The target was a rhodanese domain-containing protein from Bacillota. Its site combined a hydrophobic patch of leucines and prolines, spread over helices and loops, with arginine-bearing loops nearby.

Target sequence: MKHKKIVFVCTGNTCRSPMAEAALKEELRKRKIRWYSVSSAGLRAKDGAPMSENSRRALQEAGIPVSETFASRRLTPKILSEAYAVVCMTEEQARLLAPAPNVTCMYALAGRDIPDPYGQGTDVYRATLRAIAECMPSVIRGLDIKNEK

Starting minibinder, 93 residues: QKELLELFFFVPPDATDEEAAEALKDFLELWAKLSDGPPDIFANIKVKLISKGSDGKTTYELTNKKTGKKKEAYAEAEPFGGYLIIDVTLLLN

All structures and changes in binding described here were computed predictions, and none was checked by experiment.

At the outset, the binder's first strand laid Phe8 and Phe10 against target Leu80, Leu97 and their neighbours, and paired Glu6 with target Arg74. The binder's first helix gathered around target Leu96.

## Mutant 1

The substitutions p.Val11Phe, p.Pro12Met and p.Ile85Val were expected to reduce affinity greatly, and the starting design was retained. Binder Ile85, on strand 5, had rested against target Pro77, whereas binder Val11 and Pro12 had no lasting contact. The mutant could not be placed reliably on the target. Added bulk at the end of strand 1 or loss of the rigid loop proline may have disturbed the binder's fold.

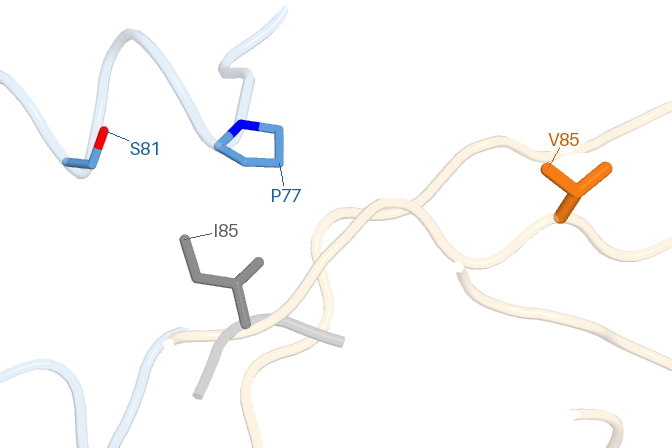
Binder p.Ile85Val, overlaid on the earlier pose, with the old side chain in gray, the new in orange, and target Pro77 and Ser81 in blue. The close-ups each come from a single predicted structure, whose polar contacts are dashed; a bond that most other predictions lack is treated as absent in the text.

## Mutant 2

With p.Leu30Arg and p.Ile45Val, the mutant ranked higher and became the best design so far. In helix 1, binder Leu30 had touched target Arg95 and Leu96, and arginine kept only the Leu96 contact. Its aliphatic stem can cover a leucine while its charged tip stays solvated. Binder position 45, on strand 2, made no steady contact before or after, so the contacts left the gain unexplained.

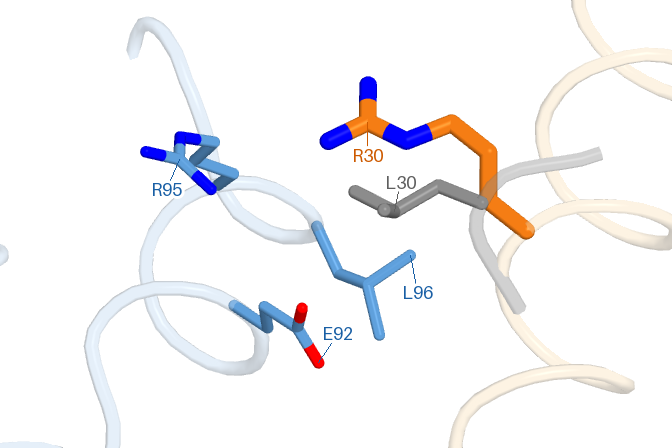
Binder p.Leu30Arg with target Glu92, Arg95 and Leu96.

## Mutant 3

The single substitution p.Phe10Leu was expected to enhance affinity and was carried forward. On strand 1, the smaller side chain gave up target Leu80 and Leu97 but stayed against Pro99 and Ala100. Elsewhere, binder Trp31 gained a hydrogen bond to the backbone of target Leu43. Removing the ring may have let the binder settle more comfortably.

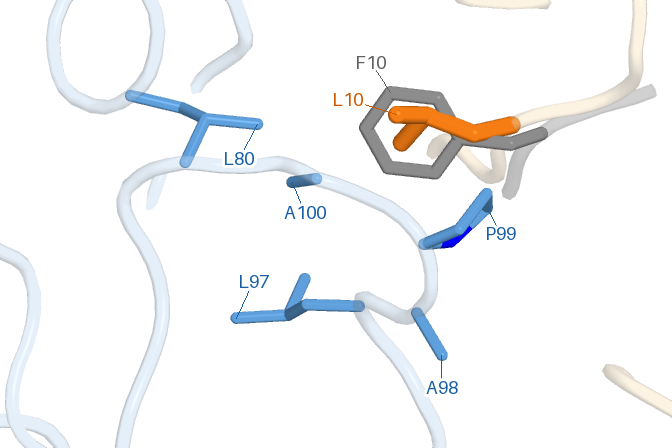
Binder p.Phe10Leu with target Leu80, Leu97, Pro99 and Ala100.

## Mutant 4

The predicted effect of p.Trp31Phe with p.Pro38Leu was positive, and both were kept. In helix 1, phenylalanine lost tryptophan's hydrogen bonds to target Leu43 and Arg44 but nestled against both residues and Leu96. Binder Leu38, in a loop, brushed target Arg44, and binder Glu3 gained a salt bridge to that arginine. Better nonpolar fit may have outweighed the lost bonds, although neither substitution was tested alone.

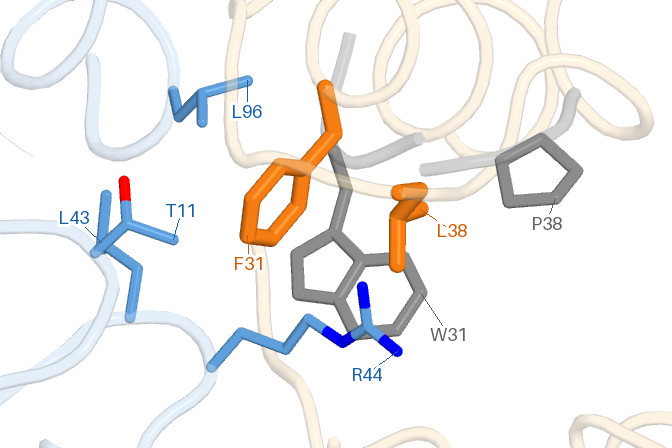
Binder p.Trp31Phe and p.Pro38Leu with target Thr11, Leu43, Arg44 and Leu96.

## Mutant 5

Combining p.Glu3Asp, p.Phe80Asn and p.Tyr83Phe gave a mutant that ranked far lower and was dropped. On the binder's strands, Glu3 had paired with target Arg44, Phe80 had covered target Leu80 and Ser81, and Tyr83 had met target Pro99. No dependable binding mode emerged afterward. A shorter acid, a lost ring or a missing hydroxyl could each have contributed.

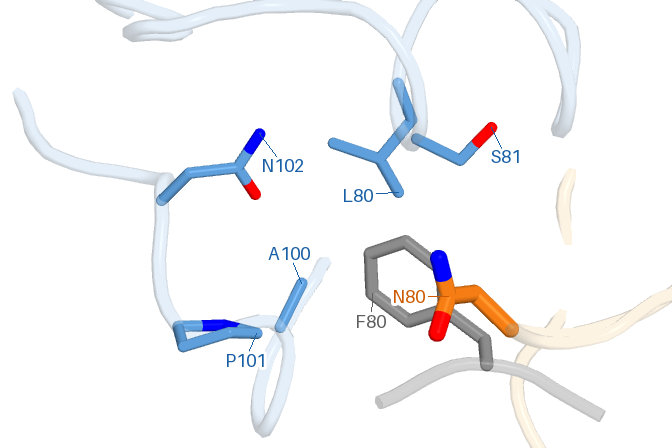
Binder p.Phe80Asn with target Leu80, Ser81, Ala100, Pro101 and Asn102.

## Mutant 6

The pair p.Arg30His and p.Leu38Val was expected to reduce affinity sharply and was not kept. Binder His30 held on to target Leu96 and added a hydrogen bond to target Arg95, while binder Val38 grazed target Arg44 as leucine had. These contacts did not explain the decline, though losing the positive charge at position 30 was one possible cause.

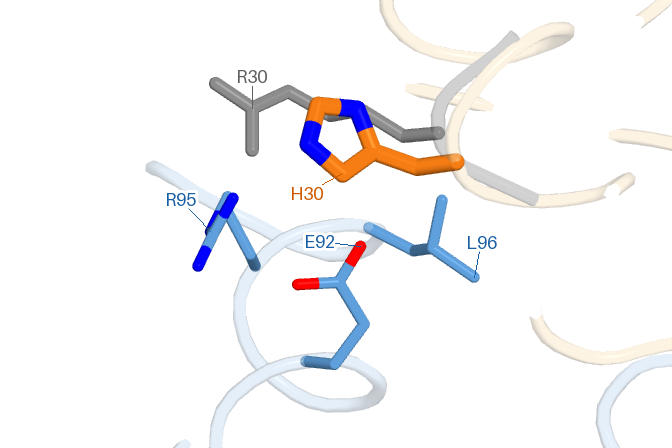
Binder p.Arg30His with target Glu92, Arg95 and Leu96.

## Mutant 7

For p.Arg30Glu with p.Ser35Asn, the predicted effect was strongly negative, leaving mutant 4 the best design so far. Binder Glu30 still touched target Leu96, and Asn35, in a binder loop, made faint new contact with target Thr11 and Arg44. Arginine had now featured in better designs than leucine, histidine or glutamate. This suggested a preference for positive charge, perhaps owing to nearby target Glu92, but every comparison included a second substitution.

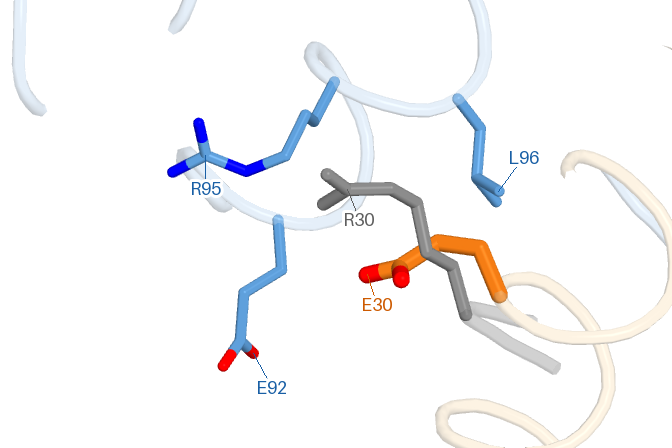
Binder p.Arg30Glu with target Glu92, Arg95 and Leu96.

## Mutant 8

The substitutions p.Phe8Ile and p.Phe80Ser were expected to leave affinity about unchanged and were not adopted. Binder Ile8 reached the same target residues as phenylalanine: Leu75, Thr76, Pro77, Leu80 and Leu97. Binder Ser80 lost target Leu80 and only skimmed Ser81. Perhaps in compensation, binder Leu10 reached target Leu97, and binder Tyr83 shifted from target Pro99 to Ala100 and Pro101. Neither ring appeared indispensable.

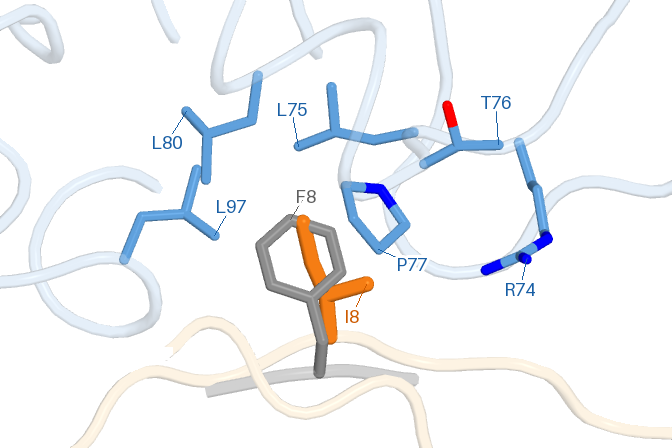
Binder p.Phe8Ile with target Leu75, Thr76, Pro77, Leu80 and Leu97.

## Mutant 9

Carrying p.Leu5Ile and p.Glu6Lys on strand 1, this mutant ranked lower and was set aside. Binder Lys6 replaced a salt bridge to target Arg74 with a close approach of like charges, and binder Ile5 had less contact with target Arg44 than leucine had. Repulsion was a plausible cause, possibly compounded by looser packing.

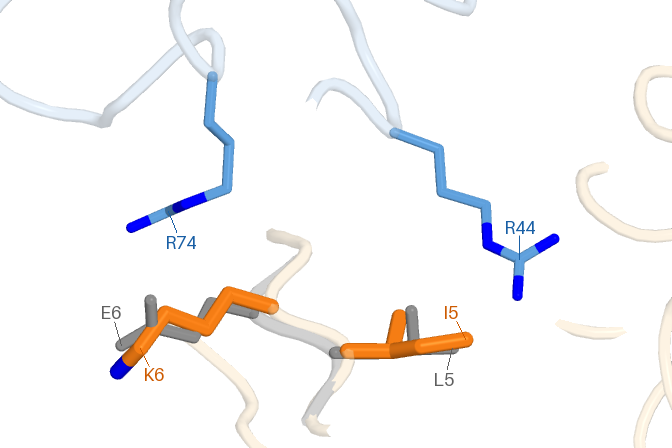
Binder p.Glu6Lys and p.Leu5Ile with target Arg44 and Arg74.

## Mutant 10

Together, p.Ser35Asp, p.Ile85Ala and p.Leu90Ile were expected to enhance affinity, making this the best design so far. Binder Asp35 lightly touched target Thr11, and binder position 90 remained without a steady contact. Binder Ala85 kept its contact with target Pro77, which Glu78 and Phe80 on binder strand 4 now also reached. The small alanine may have allowed a closer approach. The gain came despite the loss of the salt bridges from binder Glu3 and Glu6 to target Arg44 and Arg74.

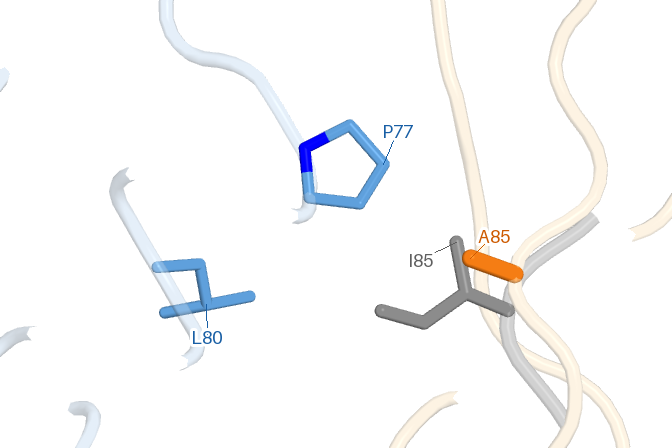
Binder p.Ile85Ala with target Pro77 and Leu80.

## Mutant 11

The predicted effect of p.Phe8Gly with p.Asp36Ser was severely negative, and both were discarded. Binder Phe8 had covered the patch around target Pro77 and Leu97. Binder Asp36, in a loop, had formed a hydrogen bond with target Thr11, a salt bridge with Arg16 and a backbone hydrogen bond with Arg44. The mutant yielded no trustworthy complex, plausibly because it removed a hydrophobic anchor and a charged one at once.

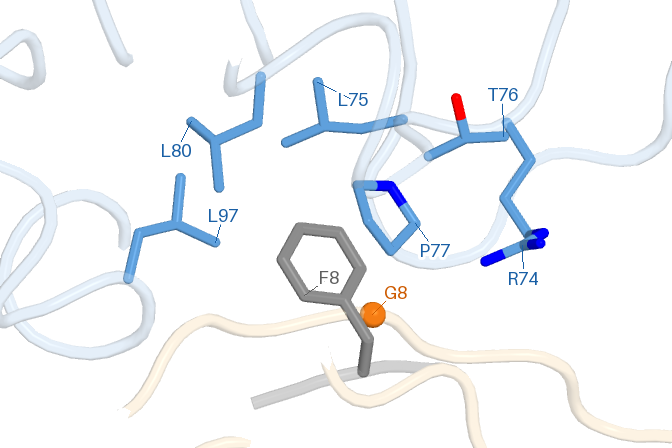
Binder p.Phe8Gly with target Leu75, Thr76, Pro77, Leu80 and Leu97.

## Mutant 12

With p.Phe31Val and p.Asp35Gln, the design ranked much lower and was rejected. Binder Phe31 had spanned target Thr11, Leu43, Arg44 and Leu96, but valine reached only Leu96. Binder Gln35 gained a hydrogen bond to target Arg44, while binder Asp36 and Gly37 lost their backbone bonds to it. Valine was probably too short to bridge the site, and either substitution could have displaced the loop.

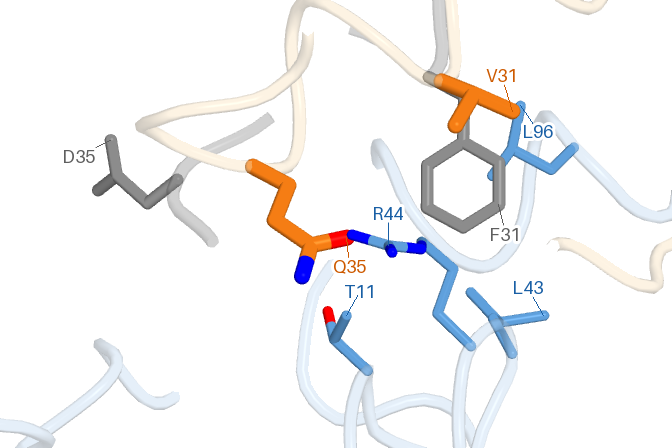
Binder p.Phe31Val and p.Asp35Gln with target Thr11, Leu43, Arg44 and Leu96.

## Mutant 13

Introducing p.Phe8Ser and p.Phe31Tyr was expected to reduce affinity greatly, so neither was retained. The binder's Phe8 had lain against the patch around target Pro77, and its Phe31 between target Leu43 and Leu96. The mutant's position on the target was too uncertain to assign contacts. Serine offers little nonpolar surface and a tyrosine hydroxyl can be costly to bury, so either might have been responsible.

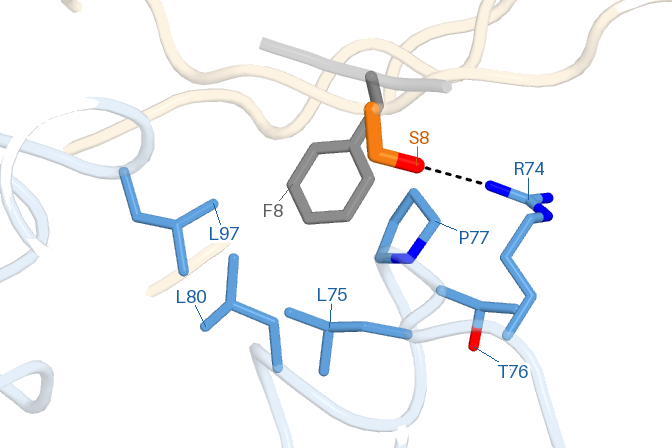
Binder p.Phe8Ser with target Leu75, Thr76, Pro77, Leu80 and Leu97.

## Mutant 14

The predicted effect of p.Phe27His alone was roughly neutral, and mutant 10 remained the best design so far. In helix 1, histidine leaned on target Leu96 as phenylalanine had. This position apparently tolerated a smaller, more polar ring.

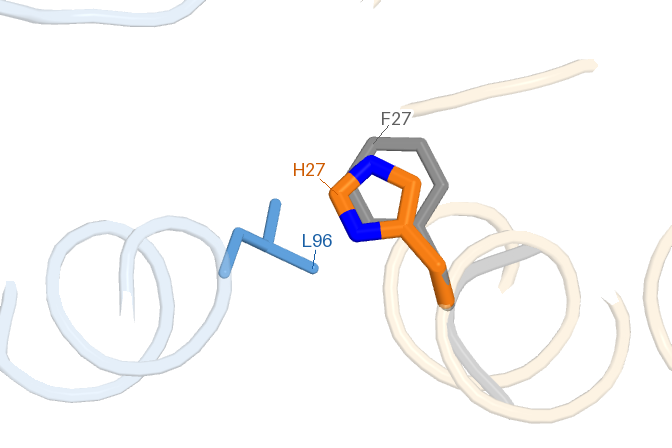
Binder p.Phe27His with target Leu96.

## Mutant 15

The mutant bearing p.Phe8Met and p.Phe80Tyr ranked lower and was not carried forward. Binder Met8 kept most of the hydrophobic patch but lost target Leu97, and binder Tyr80 retained target Ser81 while losing Pro77 and Leu80. Binder Asp87 gained a salt bridge to target Arg74 and a contact with Pro77, which seemingly did not offset the thinner hydrophobic coverage.

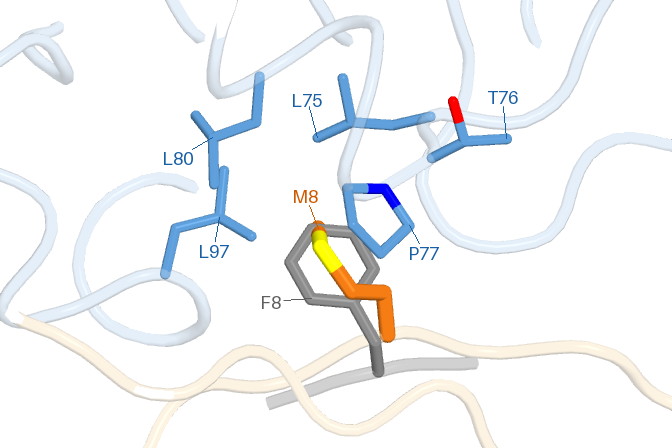
Binder p.Phe8Met with target Leu75, Thr76, Pro77, Leu80 and Leu97.

## What the predictions favored

Mutant 10 was the best design overall, ranking far higher than the start, with a confidently predicted interface. It carried p.Phe10Leu, p.Leu30Arg, p.Trp31Phe, p.Ser35Asp, p.Pro38Leu, p.Ile45Val, p.Ile85Ala and p.Leu90Ile.

Final sequence: QKELLELFFLVPPDATDEEAAEALKDFLERFAKLDDGLPDIFANVKVKLISKGSDGKTTYELTNKKTGKKKEAYAEAEPFGGYLAIDVTILLN

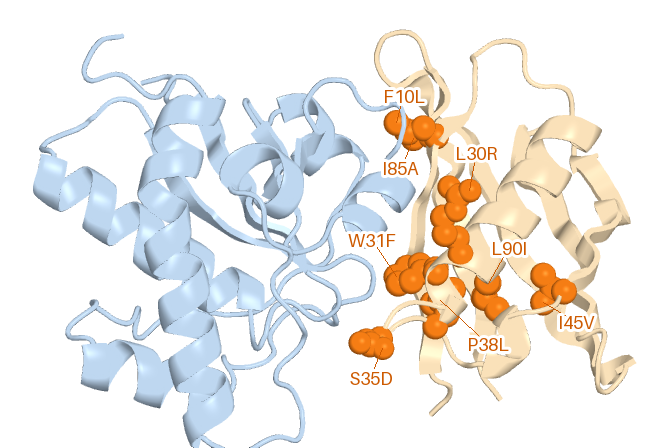
The final complex, with the target in pale blue, the binder in pale orange and side chains that differ from the start as orange spheres.

The predictions favored a binder with well-fitted hydrophobic anchors. Binder position 8 called for a bulky nonpolar side chain reaching from target Leu75 to Leu97, as phenylalanine and isoleucine did, and position 31 for a phenylalanine bridging target Leu43 and Leu96. Larger was not always better: leucine at binder position 10, against target Pro99 and Ala100, gave the only gain traceable to a single substitution, and alanine sufficed at binder position 85 against target Pro77.

Around these anchors, the favored design placed binder Arg30 and a ring at position 27 beside target Leu96. Its loop offered Asp36 to target Thr11 and Arg16 and made backbone hydrogen bonds to target Arg44. The features to avoid, all inferred from combined substitutions, were glycine or serine at binder position 8, valine or tyrosine at 31, histidine or glutamate at 30, loss of the acid at 36, and a positive charge facing target Arg74. An added hydrogen bond or salt bridge did not rescue predicted affinity in mutants whose anchors covered less of the site.